Side-chain substitutions in a minibinder directed at a tetratricopeptide repeat protein

The target is a tetratricopeptide repeat protein from the Terrabacteria group.

Target sequence: MDAGWTEDGVRHWRRALDMDPENLVIRKQIWAARFPEKFHPVIDWDWQKTQLEQERAEEVARDVCGPDGCPLPPMG

Starting binder sequence: SSKKLFLLLILLQKIFEGIKRDLIEEIKKSSDGEEISNFIIRKFDEVGLPLSDEQIKQMRKRLSSKNASKELILEVVEDLMISQRVAIYEKLSQ

Predicted starting complex, target first:
């Protein structure tokens, strides 16, 4: 019933975000589905700032090293 | 009710696109945070999705500059739209 926006929807949005990591609209849809309390009844902008910084740092690390580690230099 | 929720979310998206369009035009006329906050409050009232007192207080604090940037204003409004969507989803999912 509600799985489209919580489980399957998040999986779909996650894939879309991987293809367009600068898309804050997609990122916020994932956040709203997983952390609705960060948007209602009040918006937690400090959390958003920290969460974005953390997620972008993790994404950059994956781009540099890949999921299996860092076998080659990024500029190889 | 998943069908009703889906249709309502589509309708909300169209309403929010209209508010955003009107806001972009208003920002061309004023960068004063208080004036922009009053405009935003009015737009949400007009579409039947009034902001709560807490949401209003939070927005006014965030947009308290006499020279609020367009990026900040749009970010705040988009987050308020998400907040309203969450509220609606929670009500319909109960």

All structures and effects on binding described here are computed predictions, not measurements.

1. The binder mutations S2→E, V76→I and I82→V rank lower than the starting sequence, which remains the working design. On binder helix 4, I76 still rests against target W45, but the shorter V82 keeps only target F39 and loses K28. That loss may outweigh new packing elsewhere, although no mutation is tested alone.

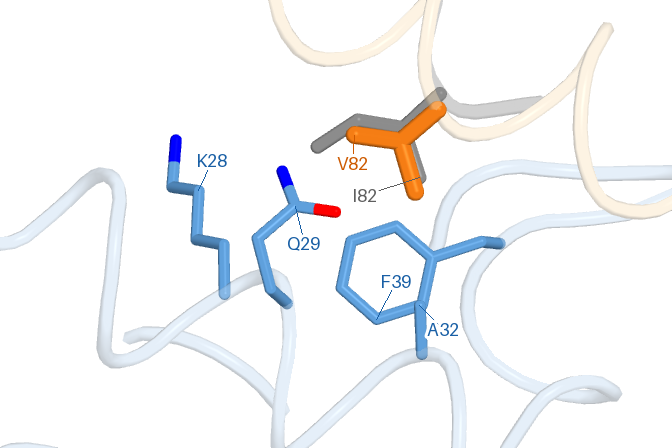
I82→V beside target K28 and F39, with the old side chain gray, the new one orange and target residues blue. These views use one predicted model apiece and draw its polar contacts as dashes; the text follows the consensus of the predictions, so the two can differ.

2. With S2→W, D79→Q and S83→T, the variant is predicted to bind far more weakly, and no reliable complex emerges. On helix 4, D79 ordinarily forms a salt bridge with target K28 and hydrogen bonds with W45 and Q48, while binder S83 hydrogen-bonds to target H40 and the F39 backbone. Disturbing this polar network is a plausible cause.

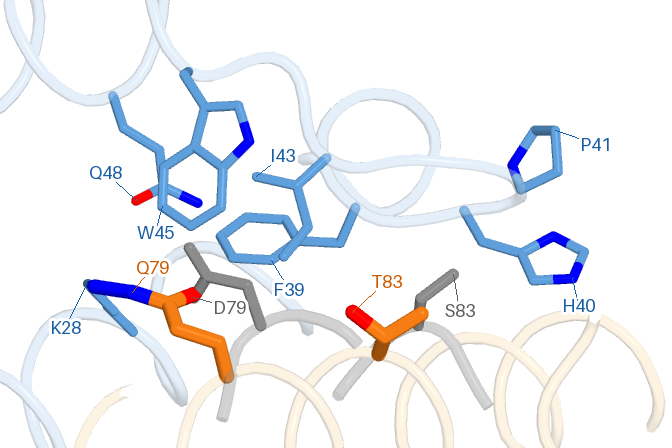
D79→Q and S83→T with target K28, F39, H40, W45 and Q48.

3. Combining D79→E, V86→M and A87→T ranks far lower and leaves the binder's placement uncertain. Glutamate preserves the charge but is longer, so reach may matter at position 79. Alternatively, the larger residues at 86 and 87 may fit poorly against target H40.

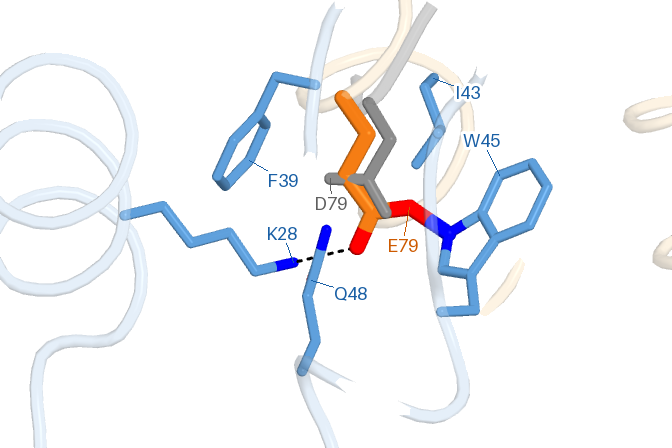
D79→E with target K28, I43, W45 and Q48.

4. The variant carrying E54→A, R62→H and D79→N is inferior by the score. On helix 3, A54 remains peripheral and H62 still meets target W45. N79 hydrogen-bonds to target K28 and Q48 but loses the salt bridge and the hydrogen bond to W45. Since asparagine resembles aspartate in size, charge here seems valuable, even when binder E75 pairs with target K28 instead.

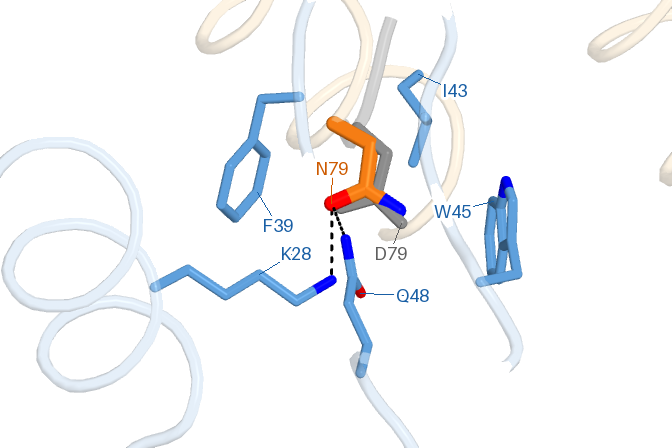
D79→N with target K28, W45 and Q48.

5. Q58→L, D79→G and I82→T are predicted to diminish binding sharply, and the model settles on no dependable arrangement. Leucine cannot reproduce the hydrogen bond from Q58, on helix 3, to the target I43 backbone. Glycine removes the carboxylate, and threonine offers target F39 less nonpolar surface; any of these could contribute.

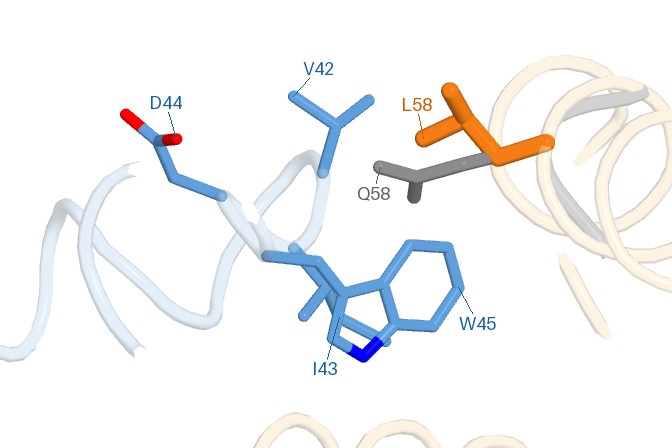
Q58→L, superimposed on the earlier design's pose, with target V42, I43 and W45.

6. Introducing E54→L, Q58→R and D79→Y gives a far lower rank and no trustworthy complex. The glutamine and aspartate that contact target I43 and W45 both give way to larger residues, which probably cannot recreate their closely fitted hydrogen bonds.

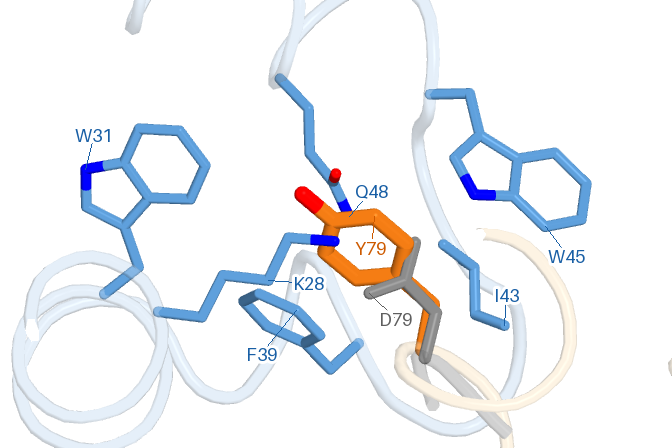
D79→Y, superimposed on the earlier design's pose, with target K28, W45 and Q48.

7. R62→Y, L80→F and E90→R leave the ranking essentially unchanged and are not retained. Y62 lies against target W45 as arginine does, F80 reaches target W45 as well as I43, and binder R90 stays marginal. Extra aromatic surface here brings no evident benefit.

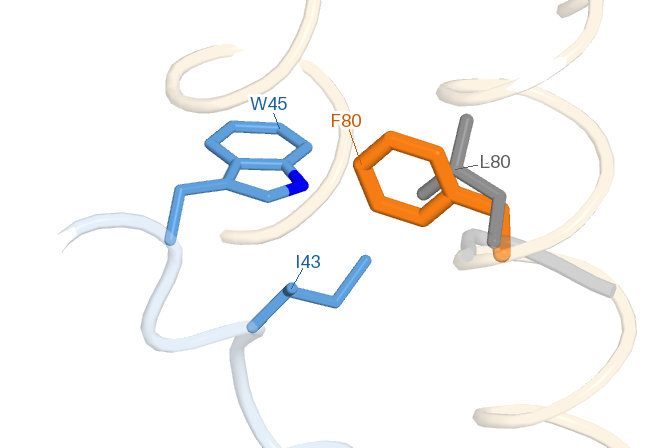
L80→F with target I43 and W45.

8. The set I82→D, V86→I and A87→K is greatly inferior by the score, with no reliably placed binder. I82 normally lies against target K28 and F39, and burying a carboxylate beside the phenyl ring could be costly. Lysine next to target H40 may also contribute.

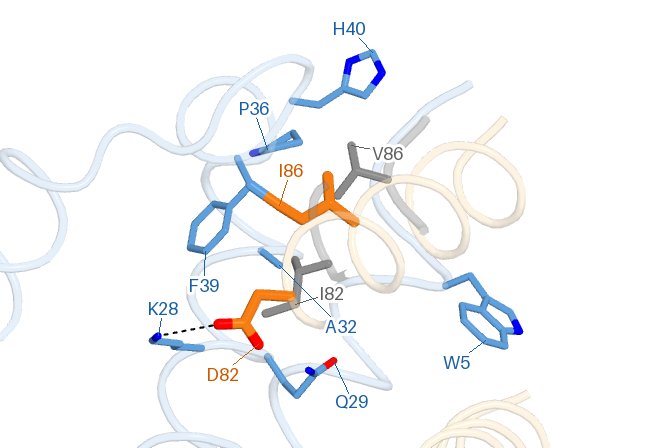
V86→I and I82→D with target K28, P36, F39 and H40.

9. Together, S30→T, Q55→I and Y89→I are predicted to boost binding, and all enter the working design. On helix 3, Q55 only grazes target H40 and P41, whereas I55 nestles against target V42 and I43. This hydrophobic match is the likeliest explanation, since the loop residue T30 has no persistent contact and I89 gives up the tyrosine's contacts with target D2 and W5. The gain comes despite binder S83 losing its hydrogen bond to target H40.

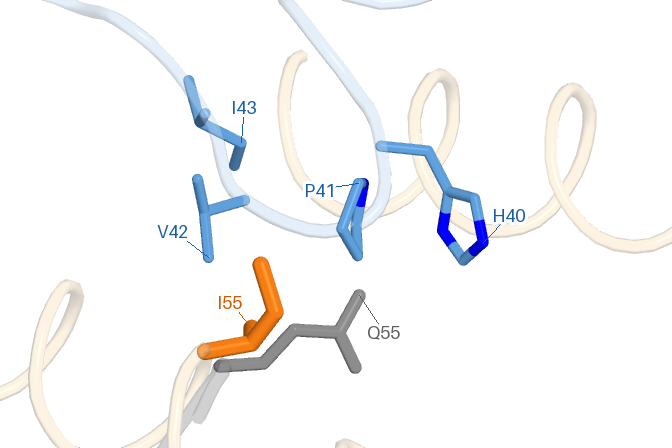
Q55→I with target H40, P41, V42 and I43.

10. F6→V, Q58→V and L80→W rank far lower than the new working design. V58 keeps target W45 but loses V42, I43 and the backbone hydrogen bond, and binder I55 also separates from target V42. Positions 6 and 80 have little contact before or after, which points toward position 58 without isolating it.

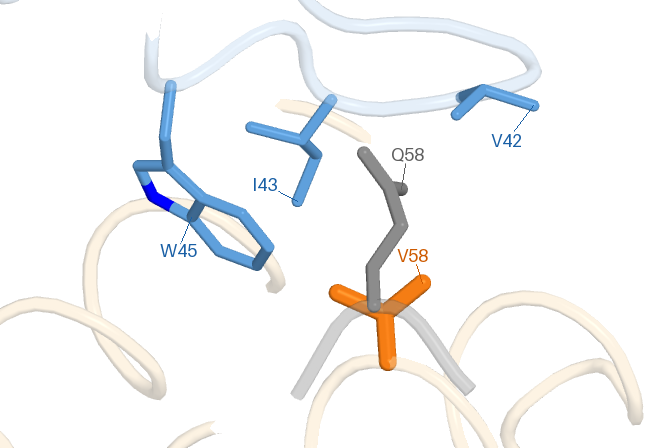
Q58→V with target V42, I43 and W45.

11. With F6→Y, R85→K and V86→F, predicted binding is about the same, and the working design stands. F86 extends beyond target P36 and H40 to W5, A32 and F39, while binder K85 trades a hydrogen bond to target Q29 for contact with W5. Gains and losses may cancel.

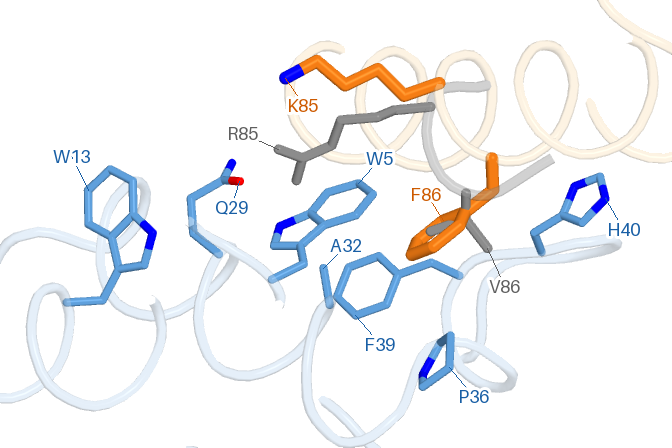
V86→F and R85→K with target W5, Q29, P36, F39 and H40.

12. E54→L, I82→L and A87→R are roughly neutral by the score and are set aside. L54 and R87 preserve contacts with target V42 and H40, respectively, and L82 adds target A32 to K28 and F39. Position 82 appears to accept another aliphatic residue of equal size.

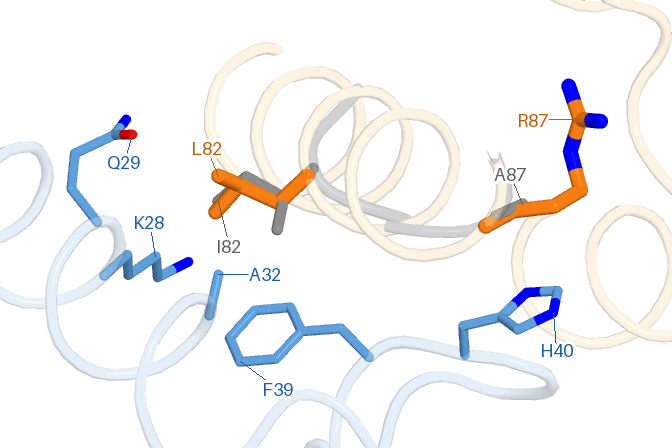
I82→L and A87→R with target K28, A32, F39 and H40.

13. The variant bearing L80→D, R85→Q and E90→F is predicted to bind much more weakly. The mutated residues' own contacts hardly change, and Q85 still hydrogen-bonds to target Q29. However, I55 loses target V42, and D79 loses its hydrogen bond to target W45. An acid beside D79 and near the nonpolar target I43 may unsettle the region.

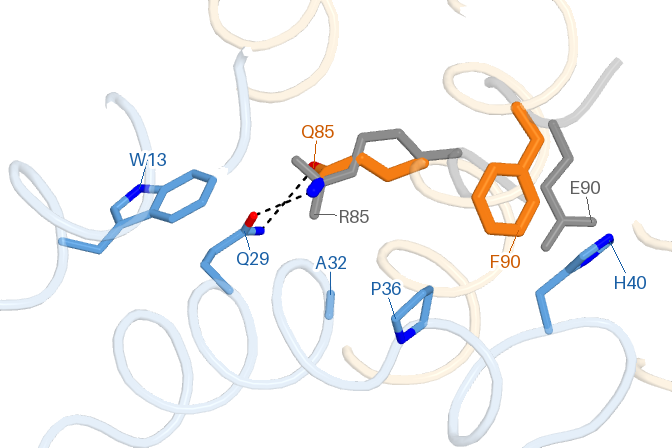
R85→Q and E90→F with target Q29, P36 and H40.

14. E54→M, Q58→T and L80→E rank lower. M54 maintains contact with target V42, but T58 merely brushes target I43 and seems too short to bond to its backbone. Binder I55 again loses target V42, the hydrogen bond from D79 to target W45 disappears, and binder R62 approaches the like-charged target K28.

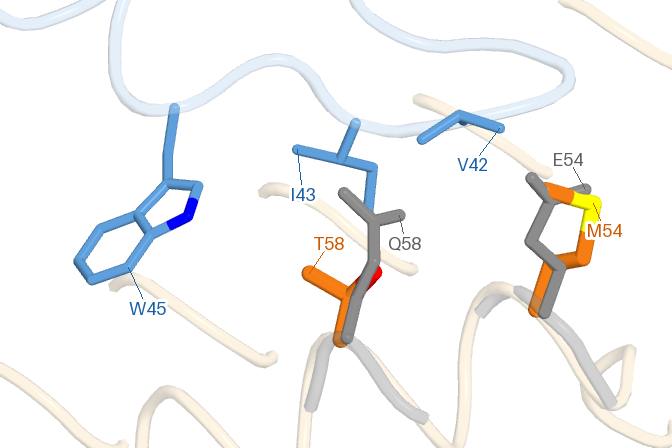
Q58→T and E54→M with target V42, I43 and W45.

15. R62→W, R85→W and A87→L are predicted to diminish binding greatly. W62 and L87 retain their target partners, W45 and H40, whereas W85 loses the hydrogen bond to target Q29 and finds no replacement. Since new contacts also appear elsewhere, the contacts alone do not explain so large a decline.

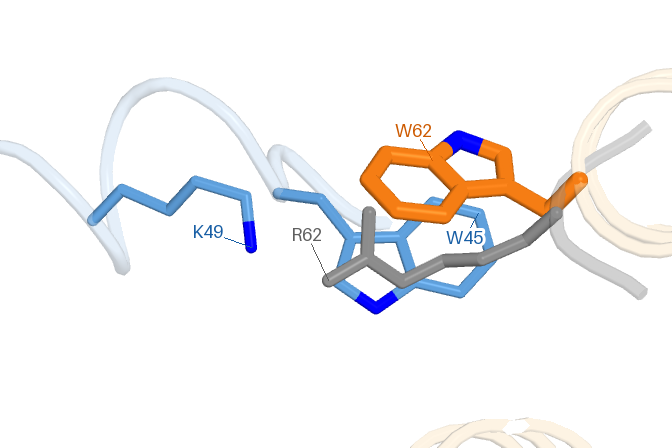
R62→W with target W45 and K49.

16. The combination F16→A, E78→V and V86→I is superior by the score and becomes the working design. On helix 4, the extra carbon of I86 reaches target F39 while contact with P36 and H40 persists. A16 has no lasting target contact, and V78 only skims target V25, K28 and Q29. Better nonpolar packing is a reasonable inference, though the other mutations may contribute. V86→I also occurs in variant 8, suggesting that its companions cause that decline.

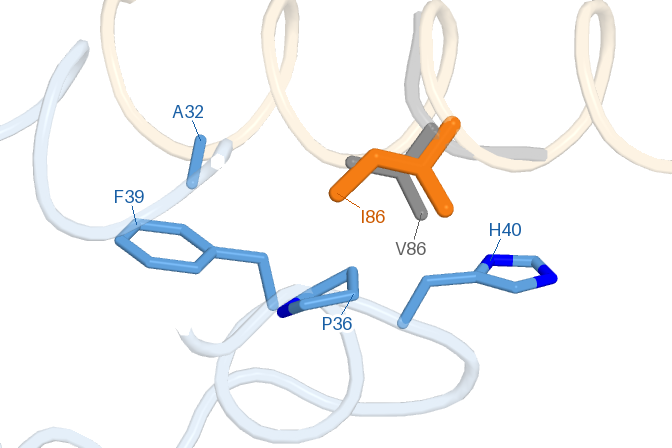
V86→I with target A32, P36, F39 and H40.

17. Adding S2→R, K70→R and A87→S makes little difference to the rank, so none is kept. On helix 1, R2 gains a salt bridge to target D2 and leans on W5, while binder S87 largely withdraws from target H40. A salt bridge near flexible chain ends may be worth little.

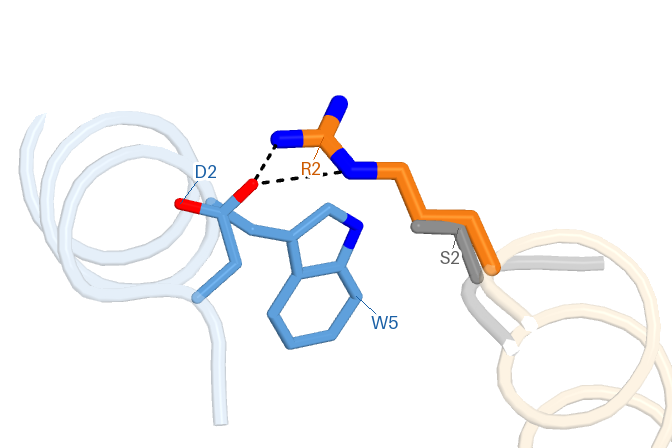
S2→R with target D2 and W5.

18. With Q58→I, D79→I and R85→L, the variant ranks far lower and yields no credible complex. These aliphatic side chains cannot supply the polar bonds to target K28, Q29, W45, Q48 and the I43 backbone. Hydrophobic surface is apparently no substitute.

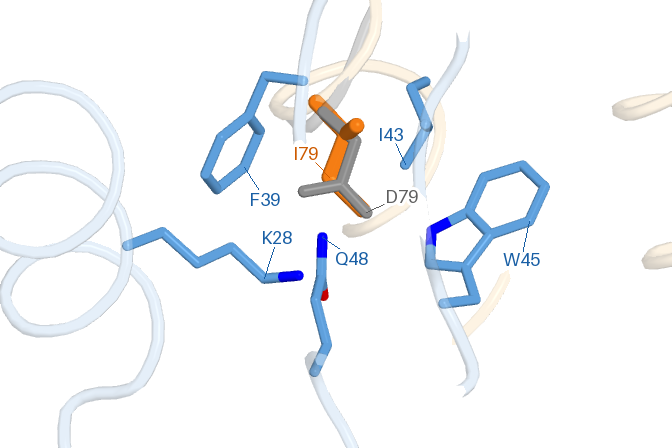
D79→I, superimposed on the earlier design's pose, with target K28, W45 and Q48.

19. R62→K, I89→R and E90→K leave predicted binding about level and are not adopted. K62 preserves contact with target W45, and R89 only lightly meets target D2, W5 and T6. K90 settles against target H40, perhaps offset by binder E54 losing target V42.

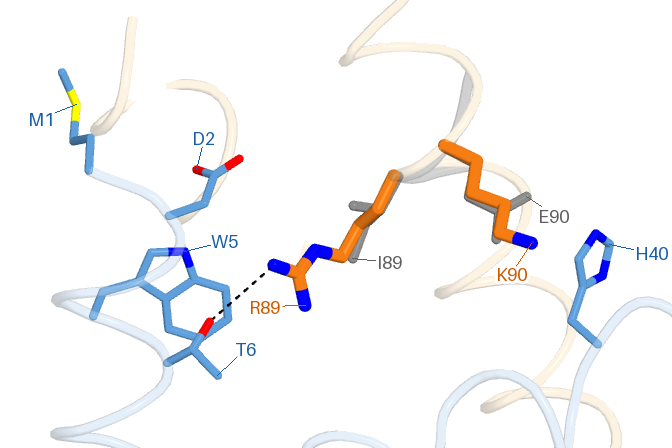
I89→R and E90→K with target D2, W5, T6 and H40.

The best design overall is variant 16, which carries F16→A, S30→T, Q55→I, E78→V, V86→I and Y89→I. It is predicted to bind more tightly than the starting binder, through a confidently modelled interface.

Final binder sequence: SSKKLFLLLILLQKIAEGIKRDLIEEIKKTSDGEEISNFIIRKFDEVGLPLSDEIIKQMRKRLSSKNASKELILEVVVDLMISQRIAIIEKLSQ

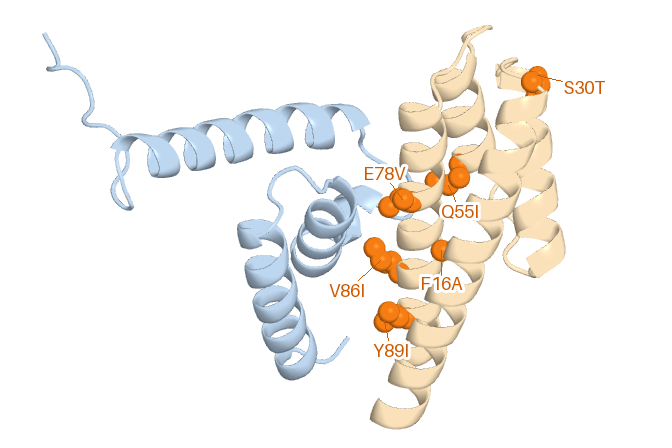
The whole final complex, with the target pale blue, the binder pale orange and side chains that differ from the start as orange spheres.

The predictions favor an interface carried by binder helices 3 and 4, with precise polar contacts set among nonpolar ones. Aspartate is preferred at 79, facing target K28, W45 and Q48, and glutamine at 58, reaching the target I43 backbone. Every variant replacing either ranks lower, although each also carries other mutations. Binder S83 and R85 add hydrogen bonds to the target F39 backbone and Q29; of the replacements at 85, only lysine appears in a variant that holds its rank.

Around these residues, the predictions favor isoleucine at 55 against target V42 and I43, isoleucine or leucine at 82 against target K28 and F39, and a hydrophobic residue such as isoleucine at 86 against target P36, F39 and H40. Binder V76 and a long or aromatic residue at 62 cover target W45, while positions 87, 89 and 90 tolerate some variety. The changes to avoid, judging from these combined mutations, are replacing Q58 or D79, placing an acid at 80, and making position 82 smaller or polar.